User: The target is an XRE family transcriptional regulator from Bacillota, possibly just one domain of it, and the binder is an 80-residue minibinder.

Target: MISYRPFYETLYKKNITEYALIFKHGIPANTIHRMKHGEAITTKTLDVLCNILDCPVSDIIEFVKSDS

Starting binder: SKLSEELIDEIVEQILELVKHMDEDDVVDIMIEFGKENGLDVEFFRKIIRVVVEKGMKNPDKEKLKSLVRELAERLEKND

The predicted pose of the binder on its target:
């Protein structure tokens, strides 16, 4: 499965809030909701997030092999 | 009051946008981040925001929510 754990670690490391992503950077609230609940996002969203956070894709997502 | 009319307007507009997409707990969590960024006392703001978010989910009326924020903030400031 695709995990957003790196995304939250990056936010913490850079002292950036989900509030700021939504209201200062214009990320749709529904996108943030989907990430909080482990749901899919687009590669366009990855492009946007990497530009805002000045980071590689590996700082947003990782693949975790799931048995369930 | 610790809350200007501009800040109250912003709080309510943001709550009304977030409740379209998130559940109550998610909205509260995000609005607490807003409070911290604006230098609001977390305990003071938390007491207001949960009530306002709950009402905003049931009745997304901007002017009624602004009135509620004003009333709650004034009440809490008097009990400070």
């Amino acid at each position: 499965m695709i995990s957003y754990r790196p995304f939250y670690e990056t936010l913490y490391k850079k002292n950036i809030t989900e509030y700021a992503l939504i209201f200062k950077h214009g990320i749709p609230a529904n996108t943030i909701h989907r990430m909080k609940h482990g749901e899919a996002i687009t590669t366009k969203t990855l492009d946007v997030l990497c530009n805002i956070l000045d980071c590689p894709v590996s700082d947003i997502i990782e693949f975790v092999k799931s048995d369930s | 009051s610790k809350l200007s009319e501009e800040l109250i307007d912003e709080i309510v507009e943001q709550i009304l946008e977030l409740v379209k997409h998130m559940d109550e707990d998610d909205v509260v969590d995000i609005m607490i981040e807003f409070g911290k960024e604006n230098g609001l006392d977390v305990e003071f703001f938390r007491k207001i925001i949960r009530v306002v978010v709950e009402k905003g989910m049931k009745n997304p009326d901007k002017e009624k929510l602004k009135s509620l924020v004003r009333e709650l903030a004034e009440r809490l400031e008097k009990n400070d």

What does the binding site look like?

Expert: It is mostly helical. The target's Tyr19, Ile22, Phe23, Ala29 and Ile32 offer nonpolar surface, alongside polar groups such as Thr17, Glu18, Lys24, His33, Lys36 and His37. The binder meets them with its first two helices and the loop between. All structures and binding outcomes here are computational estimates, and none has been measured.

User: What does E10I/D26N do to the starting design?

Expert: Predicted affinity decreases sharply, and no reliable bound structure emerges. The binder's Glu10, in helix 1, only grazes target Tyr19, whereas its Asp26, in helix 2, hydrogen-bonds to target His33 and His37. Asparagine removes the charge and turns an acceptor into a donor, which may spoil those bonds, though E10I could also contribute.

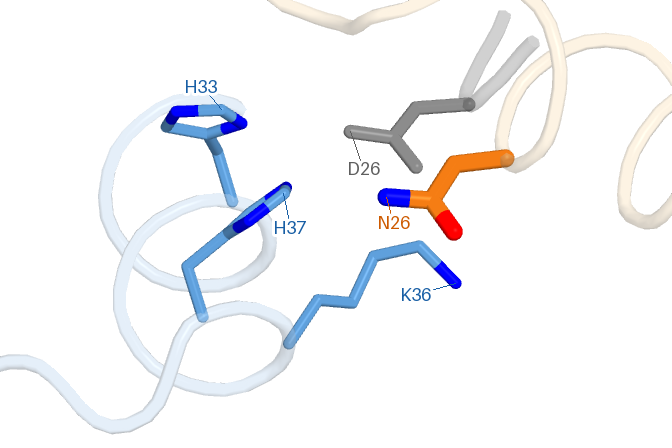
D26N overlaid on the earlier pose near target His33, Lys36 and His37, with the old side chain gray, the new one orange and target residues blue. Only one of the repeated predictions is pictured each time, with dashes for its possible hydrogen bonds; only those that persist from model to model count as bonds in the text.

User: What about D23G in the loop with E37D in helix 2?

Expert: This variant is expected to be a weaker binder. The binder's Glu37 lies against target Tyr19 and forms a salt bridge with target Lys24. Aspartate keeps the charge but hardly reaches either, so length probably matters. Gly23 also gives up a faint contact with target His37, and binder Leu18 loses target Ile22.

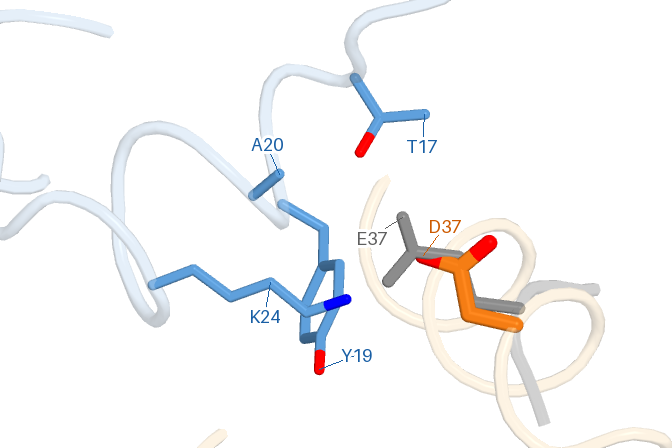
E37D beside target Thr17, Tyr19 and Lys24.

User: How does Q14H/E54K fare?

Expert: Computed binding goes up, making this the best design so far. In helix 1, the binder's His14 does what glutamine did, hydrogen-bonding to target Tyr19 and resting against it and Phe23. Position 54, in helix 3, has no lasting target contact, and binder Leu18 loses target Ile22. A histidine ring may suit the aromatic pair, but the contacts do not explain the gain.

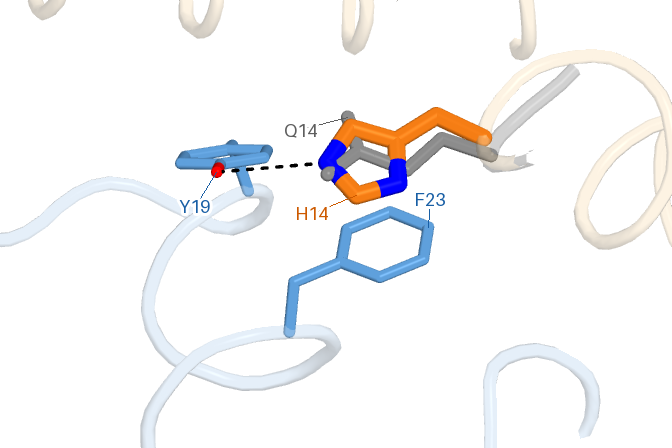
Q14H next to target Tyr19 and Phe23.

User: And adding E10L/E33I to that?

Expert: The result is expected to be a much weaker binder. The binder's Glu33, in helix 2, hydrogen-bonds to the backbone of target Glu18 and Tyr19, despite the like charge on Glu18. Isoleucine touches target Thr17 and Tyr19 but cannot make those bonds, a plausible cause of the drop. Leu10 loses only a marginal contact.

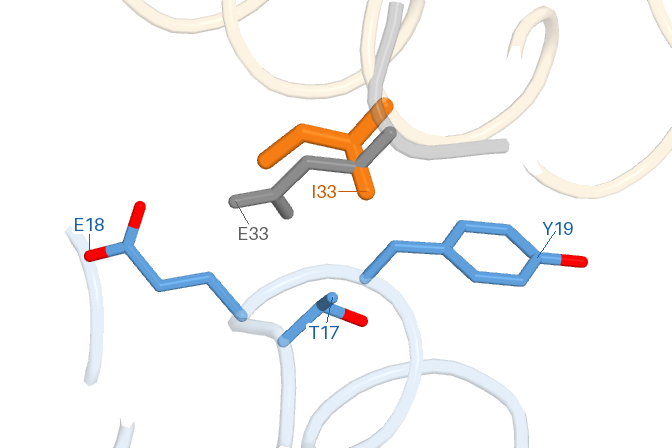
E33I facing target Thr17, Glu18 and Tyr19.

User: What happens with K36M/R50K?

Expert: Predicted affinity increases, and this becomes the best design so far, keeping Q14H/E54K. Binder positions 36 and 50, in helices 2 and 3, make no steady target contact before or after, and binder Met22 loses target Ala29. The contacts leave this improvement unexplained.

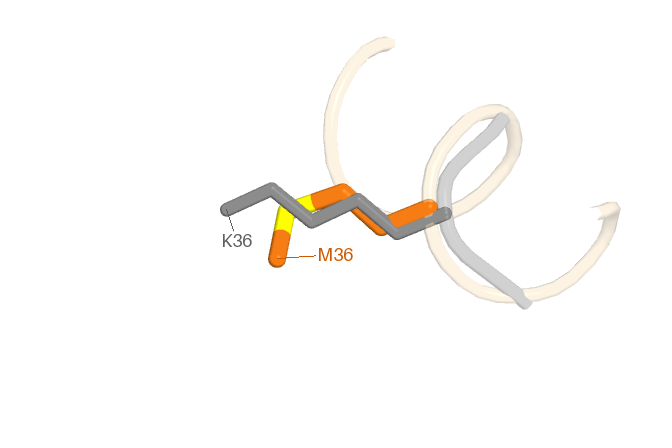
K36M on the binder, with no target residue near enough to draw.

User: What does E17A/E37K do?

Expert: Computed binding goes down steeply. The binder's Glu37 at this stage hydrogen-bonds to target Thr17 as well as pairing with Lys24. Lysine loses both interactions and brings a positive charge toward another, which likely hurts. Binder Ala17 settles against target Phe23 and Met22 regains target Ala29, but these gains do not compensate.

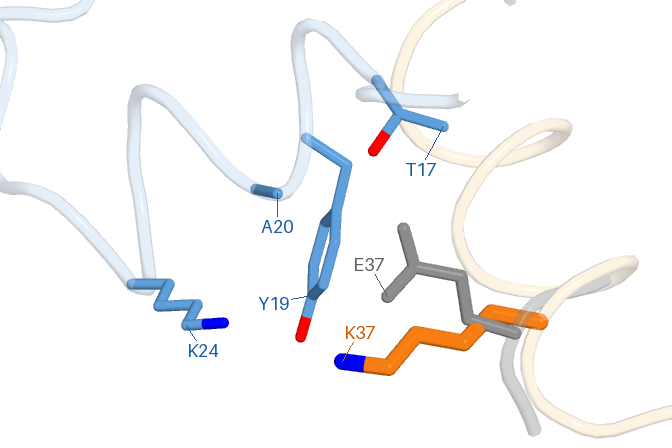
E37K near target Thr17, Tyr19 and Lys24.

User: How about E10I/M22H?

Expert: Predicted affinity decreases greatly, with no dependable pose. The binder's Met22, in the loop, nestles against target Ile32 and His33, where a rigid, more polar histidine may fit poorly. However, E10I also appears in the first variant that lost its pose, so the blame cannot be assigned.

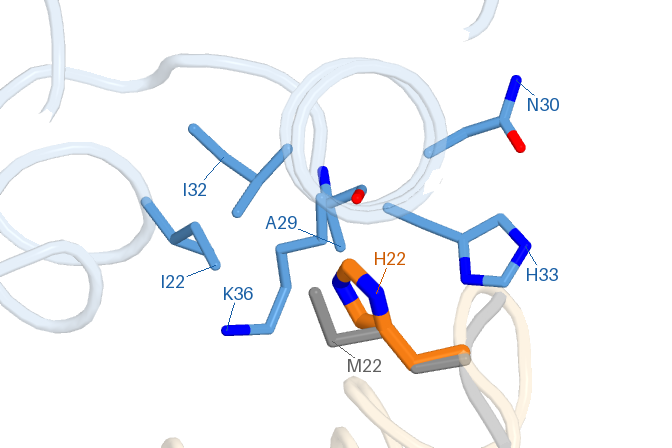
M22H overlaid on the earlier pose near target Ala29, Ile32 and His33.

User: What comes of E33Q/F34A, both in helix 2?

Expert: This is expected to be a stronger binder, and both mutations join the best design so far. The binder's Gln33 keeps the backbone hydrogen bonds to target Glu18 and Tyr19, sheds the repelling charge and adds a bond to the Glu18 side chain.

Binder Ala34 still touches target Tyr19, and the smaller residue may let the surfaces settle together. Binder Met31 now reaches Tyr19 while Glu37 leaves it, and binder Glu17 and Met22 gain contact with target Phe23 and Ala29, respectively. Either mutation, or both, could be responsible for the improvement.

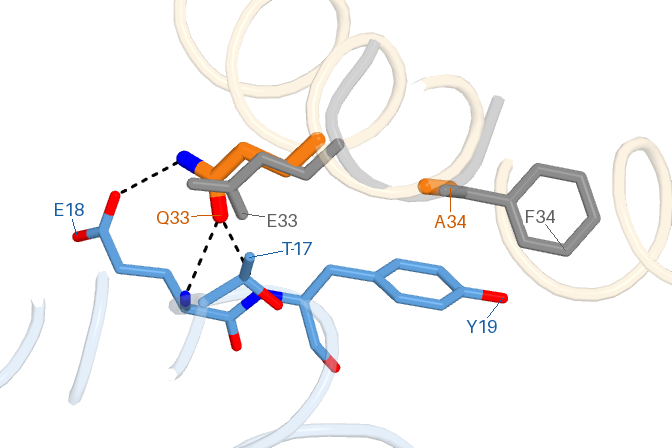
E33Q/F34A beside target Thr17, Glu18 and Tyr19.

User: What if M31W/A34I goes on top of that?

Expert: Computed binding goes down a long way, and the binder has no reliable placement. Its Met31 and Ala34 both lie against target Tyr19, so a large indole and a branched isoleucine may crowd that ring. Size at 34 is not the whole story, since earlier designs accommodate phenylalanine there.

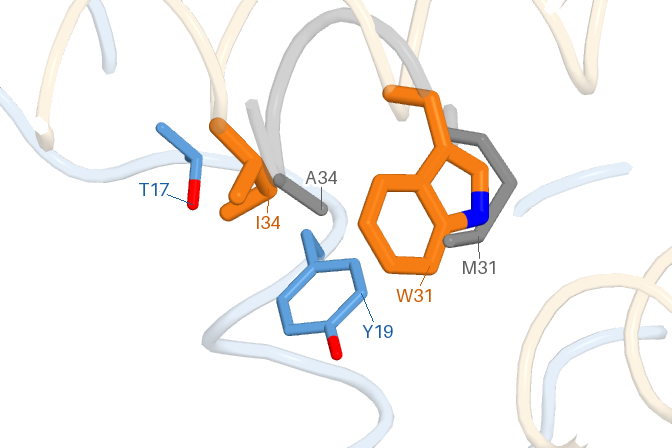
M31W/A34I near target Thr17 and Tyr19.

User: And D26N/E37Q?

Expert: A far weaker binder is expected, again without a trustworthy pose. Both swaps keep the shape of a binder acid while removing its charge. Asp26 faces target His33, Lys36 and His37, and Glu37 pairs with target Lys24, so charge probably matters at one or both positions.

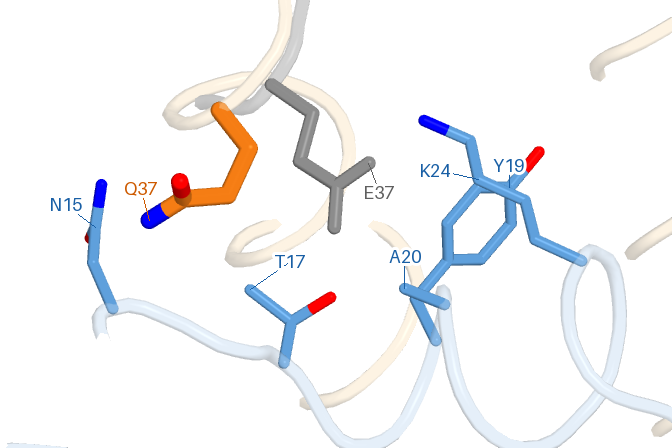
E37Q overlaid on the earlier pose near target Thr17, Tyr19 and Lys24.

User: How does L18N/E37L turn out?

Expert: Predicted affinity decreases markedly, and the bound arrangement becomes uncertain. The binder's Leu18, in helix 1, covers target Phe23, a job poorly suited to small, polar asparagine. Leucine at binder position 37 can make neither the bond to target Thr17 nor the salt bridge to Lys24.

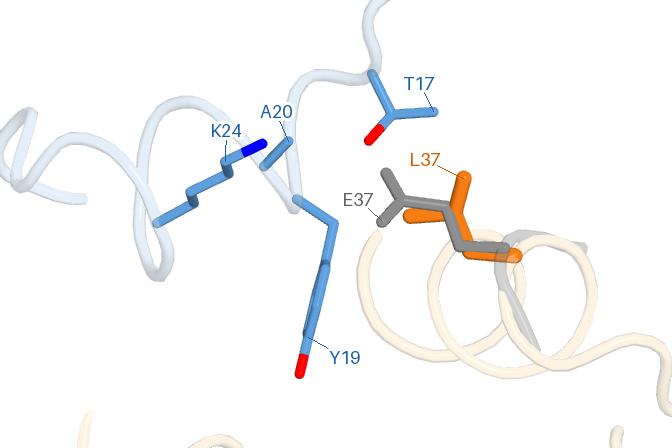
E37L, from L18N/E37L, near target Thr17, Tyr19 and Lys24.

User: What about E37L paired with E17K instead?

Expert: Computed binding goes down, though less severely. The binder's Lys17 leans on target Phe23 as glutamate did, while Leu37 trades its polar interactions for simple contact with target Thr17 and Tyr19. Since a pose survives here, the comparison suggests that L18N adds to the previous variant's loss.

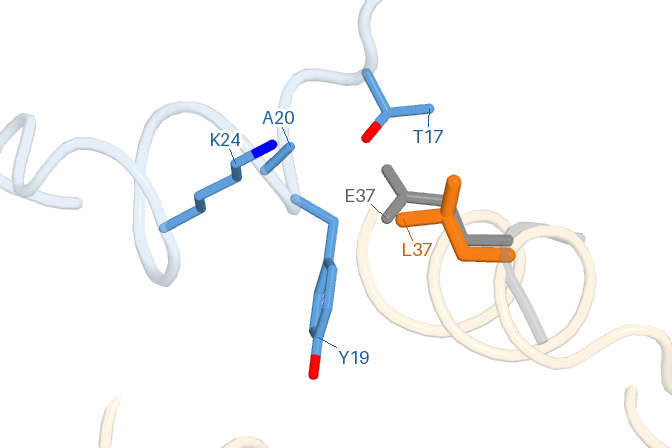
E37L, from E17K/E37L, near target Thr17, Tyr19 and Lys24.

User: What does M22E/E37H give?

Expert: It is expected to be a much weaker binder, with no credible pose. Glutamate puts a charge where the binder's Met22 fits against target Ala29, Ile32 and His33, a largely nonpolar spot. Histidine at 37 offers no negative charge for target Lys24. Either could be costly.

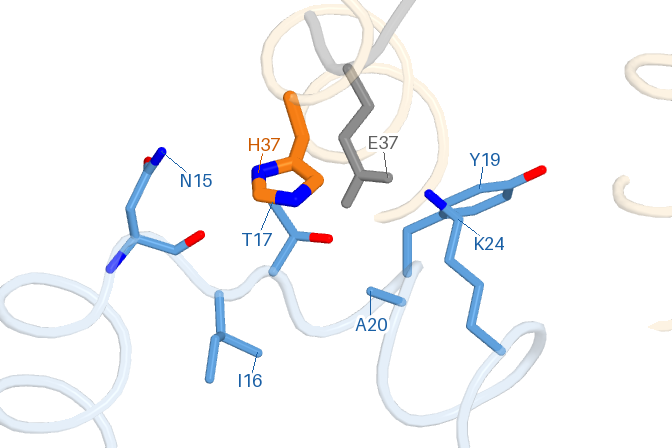
E37H overlaid on the earlier pose near target Thr17, Tyr19 and Lys24.

User: And I30E/Q33L in helix 2?

Expert: Predicted affinity decreases steeply, and no convincing complex forms. The binder's Ile30 sits against target Glu18, Tyr19 and Lys36, so glutamate there may be partly buried beside another acid. Leucine at 33, like isoleucine earlier, cannot hydrogen-bond to the target backbone.

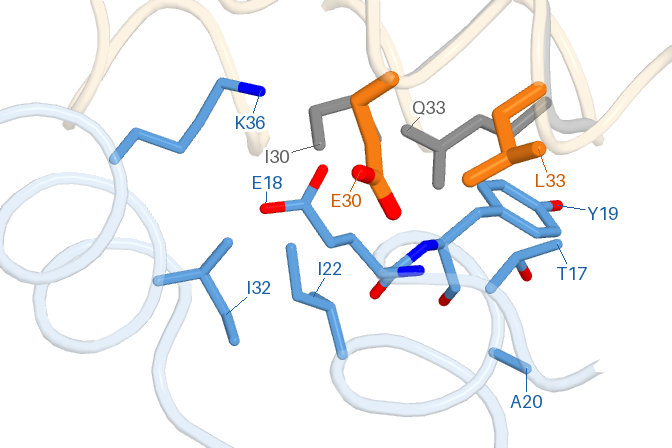
I30E/Q33L overlaid on the earlier pose near target Glu18, Tyr19 and Lys36.

User: How does M31Q/E37R do?

Expert: Computed binding goes down sharply, leaving the pose unresolved. Arginine at binder position 37 would face target Lys24 with a like charge, echoing the lysine variant. Glutamine also makes binder position 31 more polar where methionine touches target Tyr19.

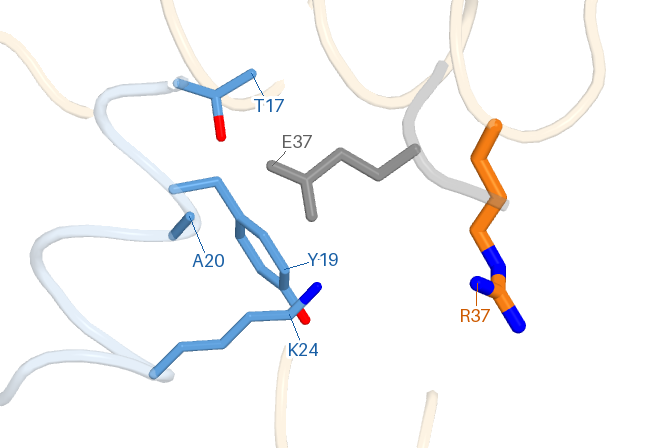
E37R overlaid on the earlier pose near target Thr17, Tyr19 and Lys24.

User: What is the effect of H14F/M31E?

Expert: Predicted affinity decreases by a wide margin, without a reliable structure. Phenylalanine keeps a ring at binder position 14 but lacks the hydrogen bond to target Tyr19 that both glutamine and histidine make. Binder Glu31 would also put a charge against that tyrosine, and the two effects cannot be separated.

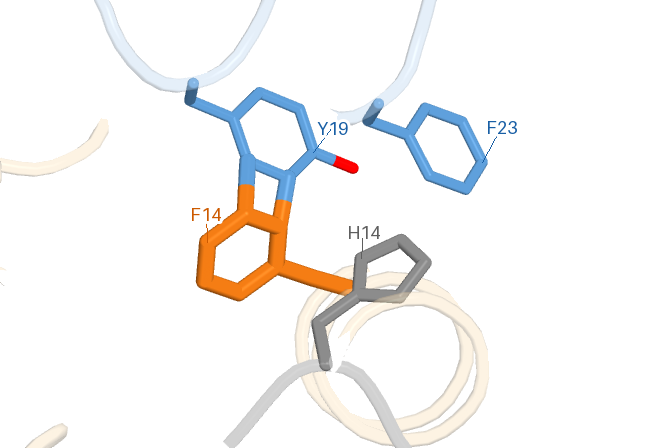
H14F next to target Tyr19 and Phe23.

User: What about D29M/M31Q?

Expert: This variant is expected to be a weaker binder. The binder's Asp29, in helix 2, forms a salt bridge with target Lys36 while sitting near target Glu18. Methionine removes the repulsion but also the bridge, and Gln31 only brushes target Tyr19. Those losses seem to outweigh a new backbone hydrogen bond from binder His21 to target His33. The milder drop than with M31Q/E37R suggests that arginine does harm there.

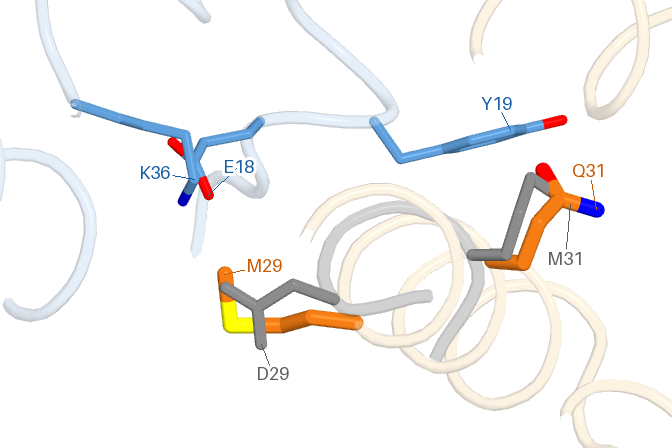
D29M/M31Q near target Glu18, Tyr19 and Lys36.

User: And H21F/D26Q?

Expert: Computed binding goes down. At the end of helix 1, the binder's Phe21 keeps target Ala29 and adds contact with Asn30 and a backbone bond to His33. Binder Gln26 still bonds to target His33 but loses His37, and binder Ile30 slips off target Glu18. Losing aspartate's charge and its hold on both histidines is a plausible cause.

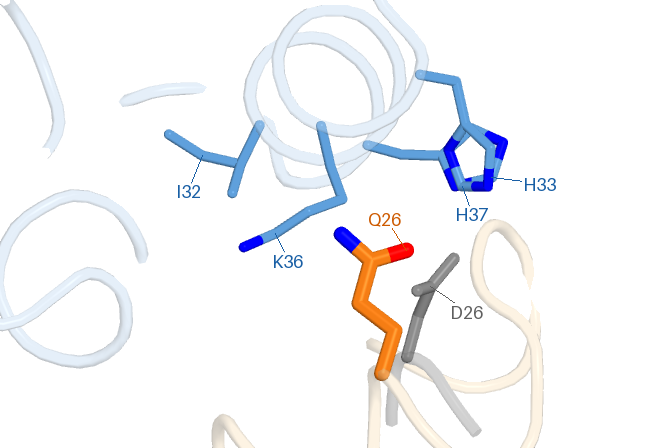
D26Q beside target His33, Lys36 and His37.

User: Which design is best overall?

Expert: It is the one carrying Q14H/E33Q/F34A/K36M/R50K/E54K. It is expected to be a much stronger binder than the start, and its interface is predicted with confidence.

Final binder: SKLSEELIDEIVEHILELVKHMDEDDVVDIMIQAGMENGLDVEFFRKIIKVVVKKGMKNPDKEKLKSLVRELAERLEKND

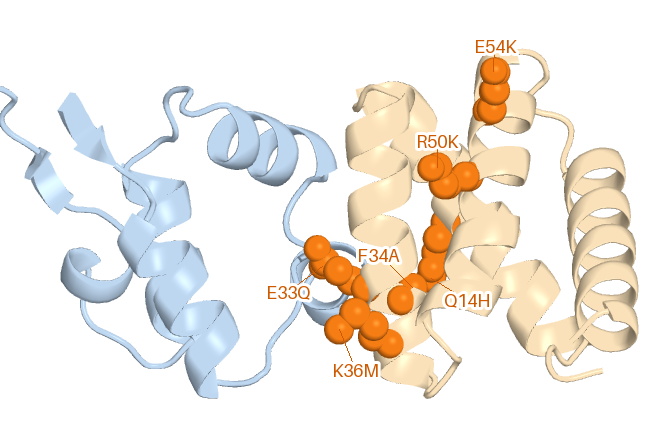
The final complex, with the target pale blue, the binder pale orange and side chains that differ from the start as orange spheres.

User: So what does this target want from a binder?

Expert: The predictions favor a close fit around target Tyr19 and Phe23, supplied by the binder's Leu18, Ile30, Met31 and Ala34, with a hydrogen-bonding residue such as histidine at 14. Binder Met22 provides flexible nonpolar contact with target Ala29, Ile32 and His33.

Around that core, they favor binder Asp26 facing target His33 and His37, Asp29 facing target Lys36, and a full-length Glu37 reaching target Thr17 and Lys24. At binder position 33, glutamine bonds to the target backbone without repelling Glu18.

They disfavor shortening, neutralizing or reversing the acid at 37, amides at 26, nonpolar residues at 33, polar replacements in the nonpolar core, and the bulky Trp31 and Ile34 combination. Because every variant pairs its mutations, these preferences for individual positions remain inferences.